# Designing a minibinder against Mytilus cofilin

How do you grip a protein surface where greasy side chains, charges and bare backbone lie side by side? That was the problem posed by this site on Mytilus cofilin, an actin-binding protein. A helix presented methionines next to lysines, and the adjoining loops offered acids and peptide groups that would otherwise bond to water.

The target sequence: MTRKMAMSGVGLCDGVVKTYDTKLKTKHLLDALVLLINKEEKRQIVAEHEFEAGTLPFEELKKILPPKEPRYVLYDYNYTTENGQKHSKIILVSWSPDEAPMKEKMIYASSKDAVKKKLQAIKIEVQANDLGDLDEADIEAKLKKI

The starting minibinder, 67 residues long: SIEGYSPEYRAALEELARLDRRSPEEVYRFLEEMFGPPSRQDLEEARRDPEEFKEAYREVLEAHARQ

Folding the sequences together gives this model.
Amino acid sequence: MTRKMAMSGVGLCDGVVKTYDTKLKTKHLLDALVLLINKEEKRQIVAEHEFEAGTLPFEELKKILPPKEPRYVLYDYNYTTENGQKHSKIILVSWSPDEAPMKEKMIYASSKDAVKKKLQAIKIEVQANDLGDLDEADIEAKLKKI
Amino acid sequence: SIEGYSPEYRAALEELARLDRRSPEEVYRFLEEMFGPPSRQDLEEARRDPEEFKEAYREVLEAHARQ
């Protein structure tokens, strides 16, 4: 077990990796996978919610994010380029709201690289401190450049 | 620059900067990159418990350095 898994690095629960790889990445069965760091003595990143494909348009994601707690969201973002081609890219939303306790925001910030190392195929990360940071035009612009 | 922040917050950044061989501006920019600009609530929390703030910051730096 690495130091990341024991004390200074919060680990991903094995179920999260399995759910992400099978349901979101490979089969596109989810619009979103919402992760949180639990409050157990040995803190771990766990799945809070799985949103089935078709049930959580990106605008609705803004309504489910807690205003005073951080989260990670893996979102299967769909967009259409100017030539009519449809694309799907997985994005990581790092929700770090201004009203969340600073200690929690720092724990999420320090754990985020474990998420990015264990969950493959994330194309971009969106750092959000408020809902205004979740601008679809900006997200699509970033995705179209890659 | 950190000029608009409370004296207690600036003092905490300066102490962290000395320990990590950084400027206070580098510490602030690192925090901004990791989770965004400190909010008013963040400043109040740092003022109430400077030692907890420093410890949390050290954990973020150590986790980042291991990458």

Every structure and binding outcome here was predicted, and none was measured.

In the starting model, F35 on the binder's second helix lay against target M102, K105, M106 and A109, while its backbone hydrogen-bonded to target Q127 and N129. Binder S39, Q41 and E45 bonded to the target backbone between D98 and M102, and binder D42 paired with target K105. The fourth helix ran past target K103, M106 and S110. Each variant was made by substituting binder residues in the best design so far.

## Around the target's methionine helix

The first variant changed F to Y at position 35, E to R at position 62 and Q to M at position 67. Judged against the starting design, its predicted hold was looser. Tyrosine added a hydroxyl to a ring in largely nonpolar surroundings, and methionine lacked the amide of Q67, which had bonded to target D113. Binder E62 had only grazed target R3. The variant could not be placed reliably, so the cause remained open.

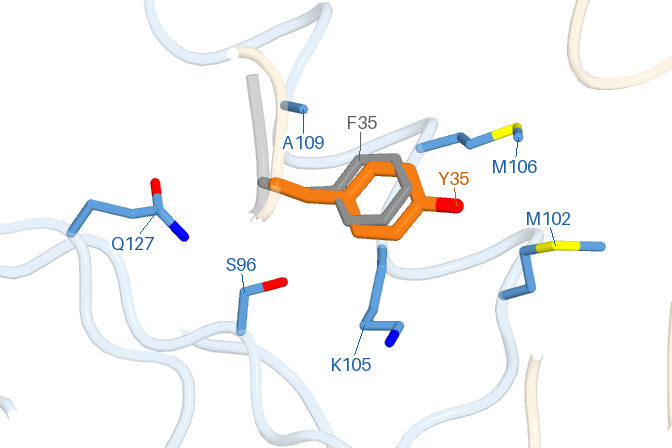
F to Y at position 35, with the old side chain gray, the new one orange, and target residues including M102, K105 and M106 blue. In every panel, a dashed line is a polar contact in that particular model; the description keeps to bonds found in a majority of the models.

Next came Q to H at position 41 and E to L at position 45, which seemed to hurt predicted binding. Both original residues, on the third helix, had bonded to target backbone: Q41 at E99 and A100, and E45 at M102. No dependable arrangement emerged, but histidine's different reach and leucine's lack of a polar tip could both have disrupted those bonds.

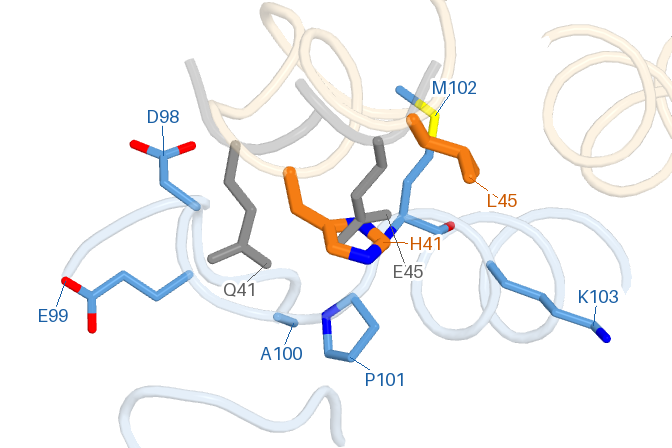
Q to H at position 41 and E to L at position 45, overlaid on the earlier pose beside target E99, A100 and M102.

With P to R at position 37 and E to W at position 52, modelled engagement with the target likely intensified greatly. The loop proline had only brushed target D98 and N129, whereas arginine lay along N129, bonded to it through the backbone and formed salt bridges with target D130 and D133. On the fourth helix, tryptophan traded a salt bridge to target K103 for packing against K103 and M106, while binder D49 took over the charge pairing. Either substitution could have driven the gain, and both were carried forward.

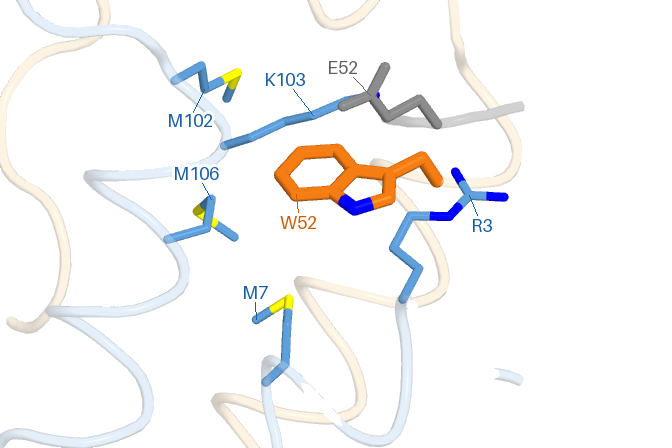
E to W at position 52, near target M102, K103 and M106.

## The target's loop and its neighboring lysines

A variant with E to K at position 45 and Y to L at position 57 was predicted to bind far less strongly than the best design so far. Binder Y57 had scarcely reached target M106, but E45 had rested against target P101 and bonded to the M102 backbone. Lysine's side chain cannot accept such a bond and might have been repelled by target K103, though no reliable structure showed this.

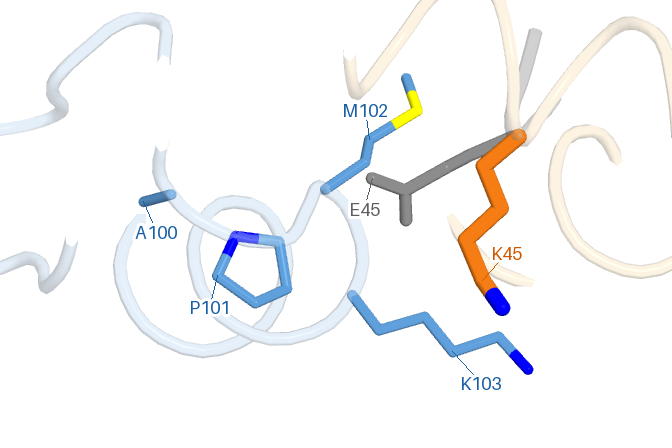
E to K at position 45, overlaid on the earlier pose near target P101, M102 and K103.

Changing Q to R at position 41 and E to A at position 59 undermined the computed interaction. Alanine still touched target M7, as glutamate had, but arginine lost glutamine's bonds to target E99 and A100 and found no steady partner. The binder shifted, and its F35 lost the backbone bonds to target Q127 and N129. Position 41 therefore looked the likelier cause.

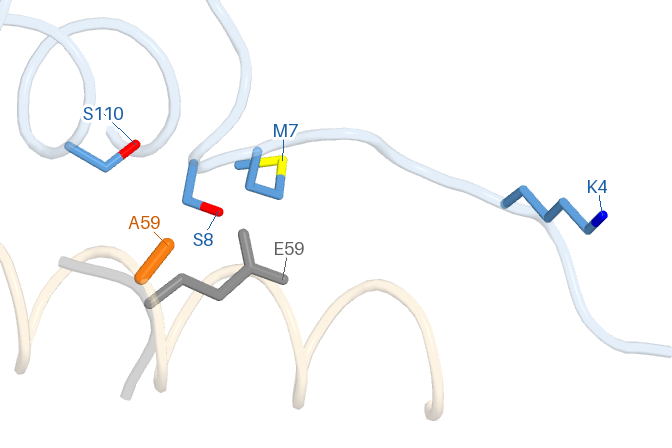
E to A at position 59, near target M7, S8 and S110.

Checked in silico, E to V at position 45 with W to E at position 52 looked like a downgrade. Valine still met target M102 but made no bond to its backbone. The restored glutamate touched M102 without regaining its salt bridge to target K103, and binder D49 lost its own bridge to that lysine.

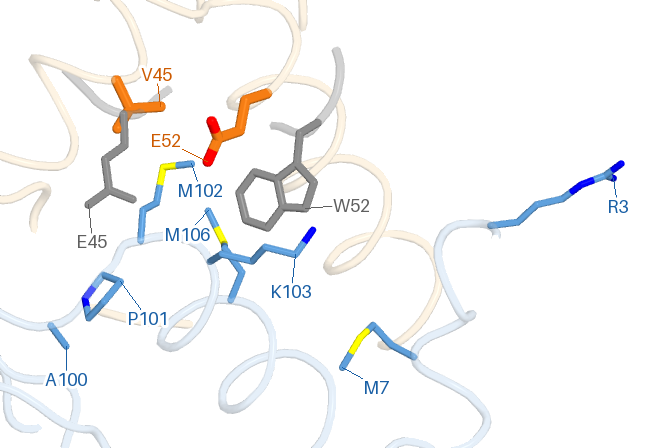
W to E at position 52 and E to V at position 45, around target M102, K103 and M106.

After M to D at position 34 and E to D at position 45, the predicted hold was much looser. Binder M34 had lain against target A109 and K112, while aspartate only skimmed S96, Q127 and N129 in a shifted complex. The shorter acid at position 45 met target K103 and no longer bonded to M102. Keeping the charge may not have made up for lost reach, although the two effects could not be separated.

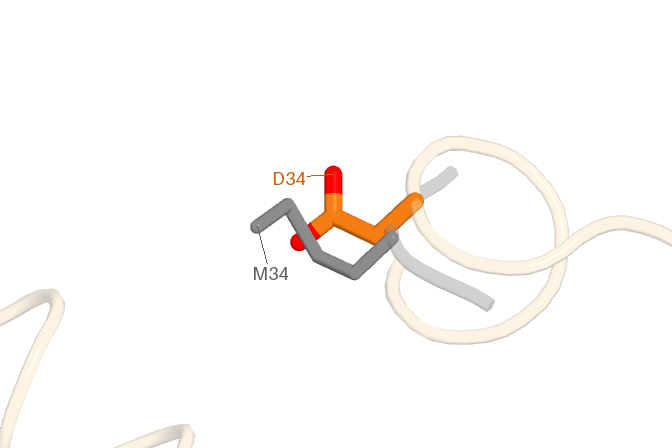
M to D at position 34, with the old binder laid onto the new pose and no target residue close enough to draw.

The pairing of E to P at position 32 and D to K at position 42 seemed to hurt modelled binding badly. Binder E32 had made only glancing contact with target Q127, but proline could have distorted the second helix. Lysine put a positive charge where D42 had paired with target K105. Both explanations stayed tentative, since the complex was not confidently predicted.

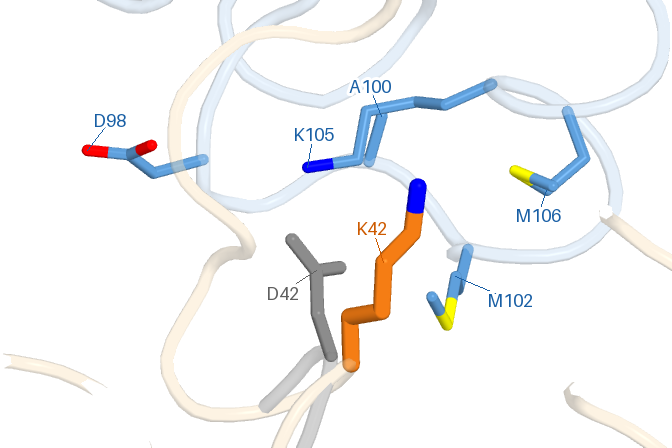
D to K at position 42, overlaid on the earlier pose near target D98, M102 and K105.

The next variant combined S to Y at position 39, W to R at position 52 and E to A at position 59. Its computed engagement likely faded sharply. The small serine had bonded to the backbone of target D98, where tyrosine may not have fitted, and arginine risked repelling target K103. Alanine shortened a side chain that had touched target M7. The new contacts could not be established.

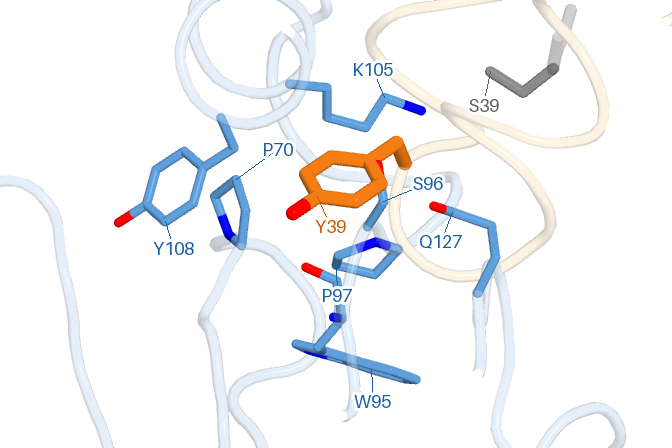
S to Y at position 39, overlaid on the earlier pose near target W95, S96, P97 and K105.

With D to S at position 42 and W to L at position 52, the design was expected to bind far less strongly. Serine removed the charge that had paired with target K105, and leucine offered less surface to target K103 and M106. There was no trustworthy pose to help divide the loss between them.

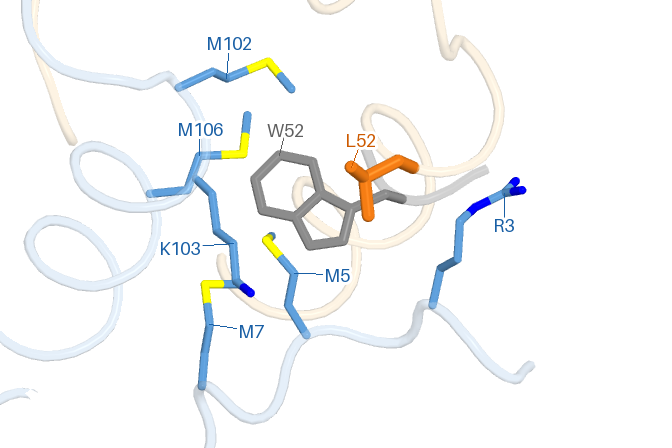
W to L at position 52, near target M102, K103 and M106.

Substituting G to H at position 36 and W to M at position 52 weakened the predicted interaction. Histidine pressed against target Q127 and N129, which glycine had hardly touched, but binder F35 and S39 lost their bonds to Q127 and D98, perhaps because the loop had to accommodate it. Methionine kept contact with target K103 but not M106, and the salt bridge from binder D49 disappeared.

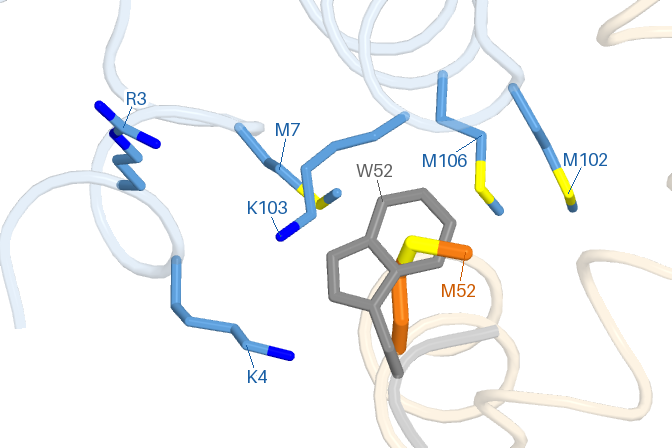
W to M at position 52, beside target M102, K103 and M106.

In silico, E to F at position 45, W to D at position 52 and A to Q at position 63 looked like a major downgrade. Phenylalanine touched target M102 and K103 but gave up the backbone bond. Aspartate paired with K103 while binder D49 ceased to, and glutamine reached target A6 and S110. These additions apparently did not repay the lost bond and tryptophan packing.

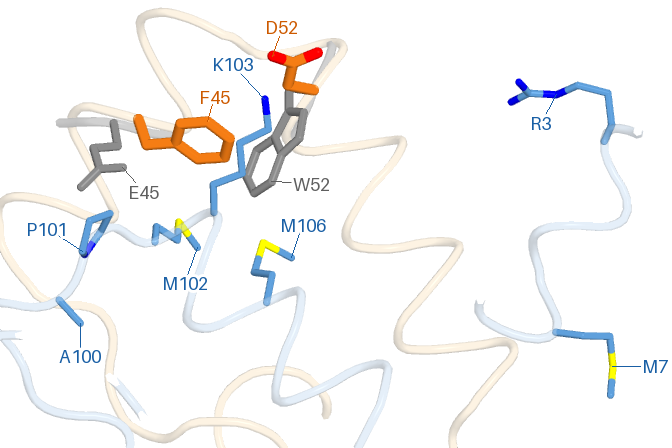
E to F at position 45 and W to D at position 52, around target P101, M102, K103 and M106.

For D to Q at position 49 with F to W at position 53, the modelled hold was looser. Glutamine reduced the salt bridge with target K103 to a hydrogen bond. Tryptophan spread beyond target M102 to K103 and M106, but the binder moved, and its F35 lost the bonds to target Q127 and N129. Extra local contact may have come at the expense of the overall fit.

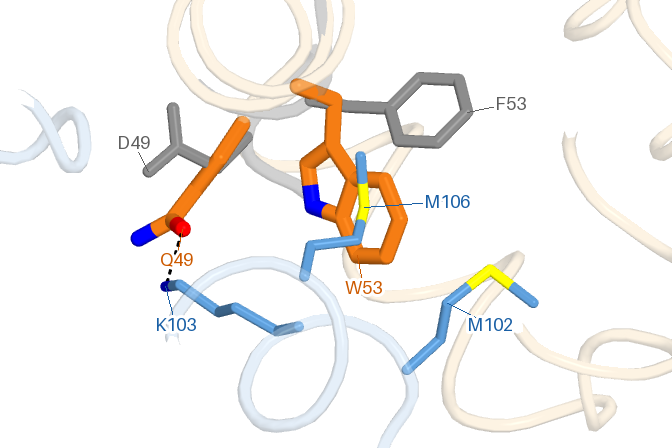
F to W at position 53 and D to Q at position 49, with the old binder laid onto the new pose by target M102, K103 and M106.

Then E to R at position 14 joined D to S at position 42, which seemed to hurt predicted binding severely. Binder E14, on the first helix, had no lasting target contact. Although this variant's placement was uncertain, it again suggested that the acid facing target K105 mattered.

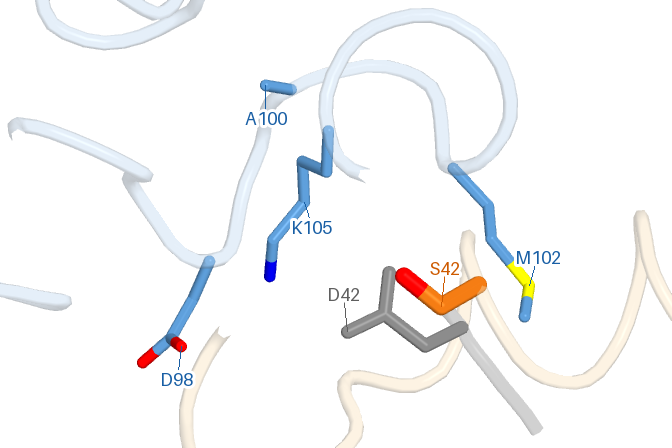
D to S at position 42, near target D98, A100, M102 and K105.

## The nonpolar face of the target's helix

With F to T at position 35 and W to L at position 52, modelled engagement likely fell steeply. Threonine made backbone bonds to target S96 and N129 and still met K105, but it left M102 and M106, perhaps being too short and polar. Leucine touched target M5 and K103, and binder S39 let go of target D98.

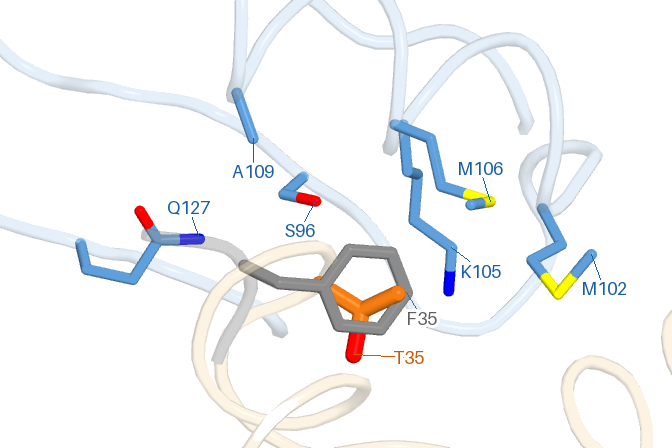
F to T at position 35, among target S96, M102, K105 and M106.

The variant with M to L at position 34 and F to L at position 35 was predicted to bind more strongly than the best design so far. Binder L35 preserved phenylalanine's packing and backbone bonds, so an aromatic ring appeared unnecessary. Binder L34 kept target A109 and exchanged K112 for M106. Binder E59 gained a bond to target S8, while bonds to target D98 and A100 were lost. The leucines may have fitted this nonpolar face better, and both were carried forward.

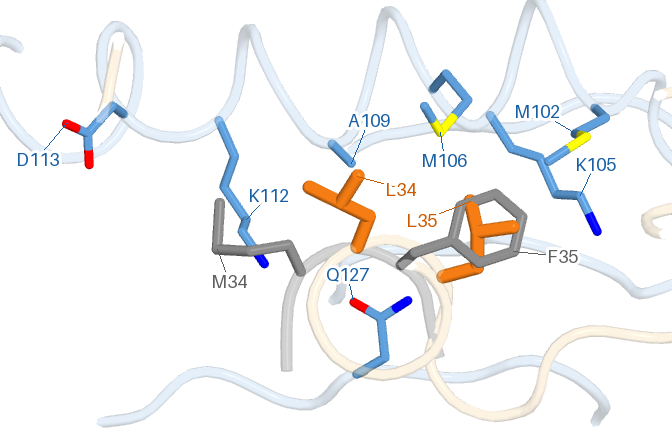
F to L at position 35 and M to L at position 34, near target M102, K105, M106 and A109.

Together, L to M at position 35, R to K at position 37 and E to S at position 55 greatly undermined the computed interaction. In a shifted pose, methionine lost target M102 and the bonds to Q127 and N129. Lysine made a backbone bond to target D98 but no salt bridges to D130 or D133, hinting that arginine's broad, forked tip mattered beyond its charge. Serine retained little of glutamate's contact with target M5.

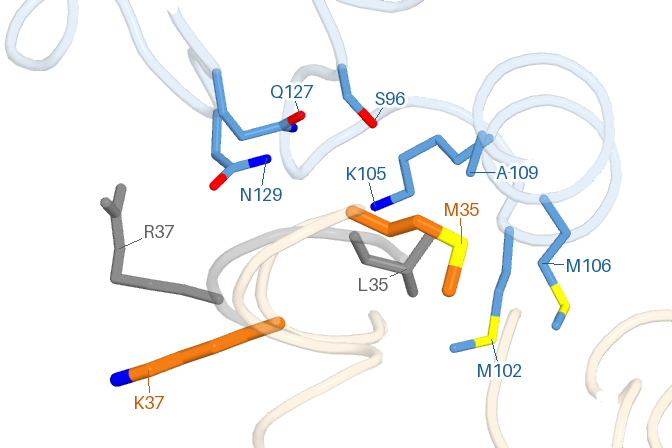
L to M at position 35 and R to K at position 37, near target K105, M106, Q127 and N129.

Assessed computationally, W to L at position 52 with K to R at position 54 looked like a large step down. Tryptophan had by now spanned target M5, M102, K103 and M106, whereas leucine reached only M7 and K103. Binder L35 and F53 also lost target M102. Neither residue at position 54 made steady target contact, so the uncovering of M102 was a plausible cause.

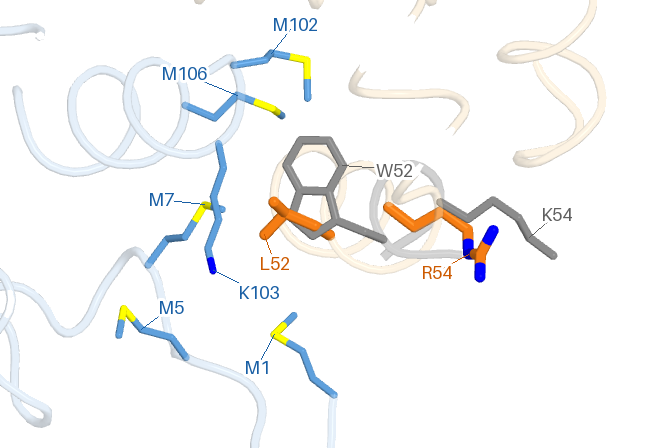
W to L at position 52 and K to R at position 54, with target M5, M7, M102 and K103.

Another variant combined W to L at position 52, F to L at position 53 and E to G at position 62. Its predicted hold was firmer, and all three substitutions were kept. This time L52 lay against target M102 as well as K103. Binder L53 gave up phenylalanine's contact with M102, position 62 stayed out of contact, and binder S39 and Q41 regained their bonds to target D98 and A100. A smaller neighbor may have let L52 settle differently, but the contacts did not fully explain the gain.

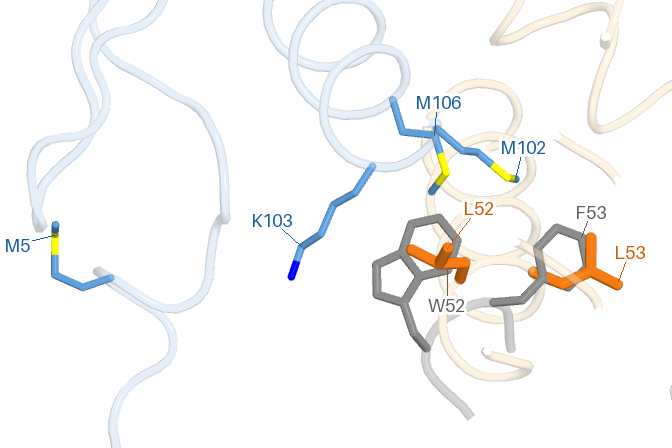
W to L at position 52 and F to L at position 53, near target M5, M102, K103 and M106.

## The whole interface

That variant was the best overall, with a confidently modelled interface and far better predicted binding than the start.

Its sequence: SIEGYSPEYRAALEELARLDRRSPEEVYRFLEELLGRPSRQDLEEARRDPELLKEAYREVLGAHARQ

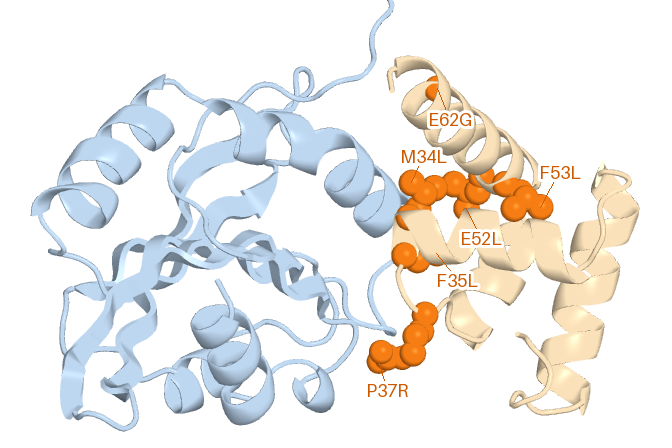
The final complex, with the target pale blue, the binder pale orange and side chains that differ from the start as orange spheres.

So what did this target want? Against its methionine helix, the predictions favored medium-sized nonpolar side chains, with leucines at binder positions 34, 35 and 52. Position 52 depended on context: tryptophan served alongside F53, and leucine came out ahead only when accompanied by L53 and G62.

Around that patch, they favored arginine at position 37 for target D130 and D133, and aspartate at position 42 for target K105. Binder S39, Q41 and E45 supplied polar groups with the reach to bond to the target's exposed backbone.

They disfavored variants that removed the acid at position 42, replaced those backbone partners, put a charge at position 52 or a hydroxyl at position 35, or added bulk at position 36 or 53. Because substitutions always came in groups, each of these preferences remained an inference.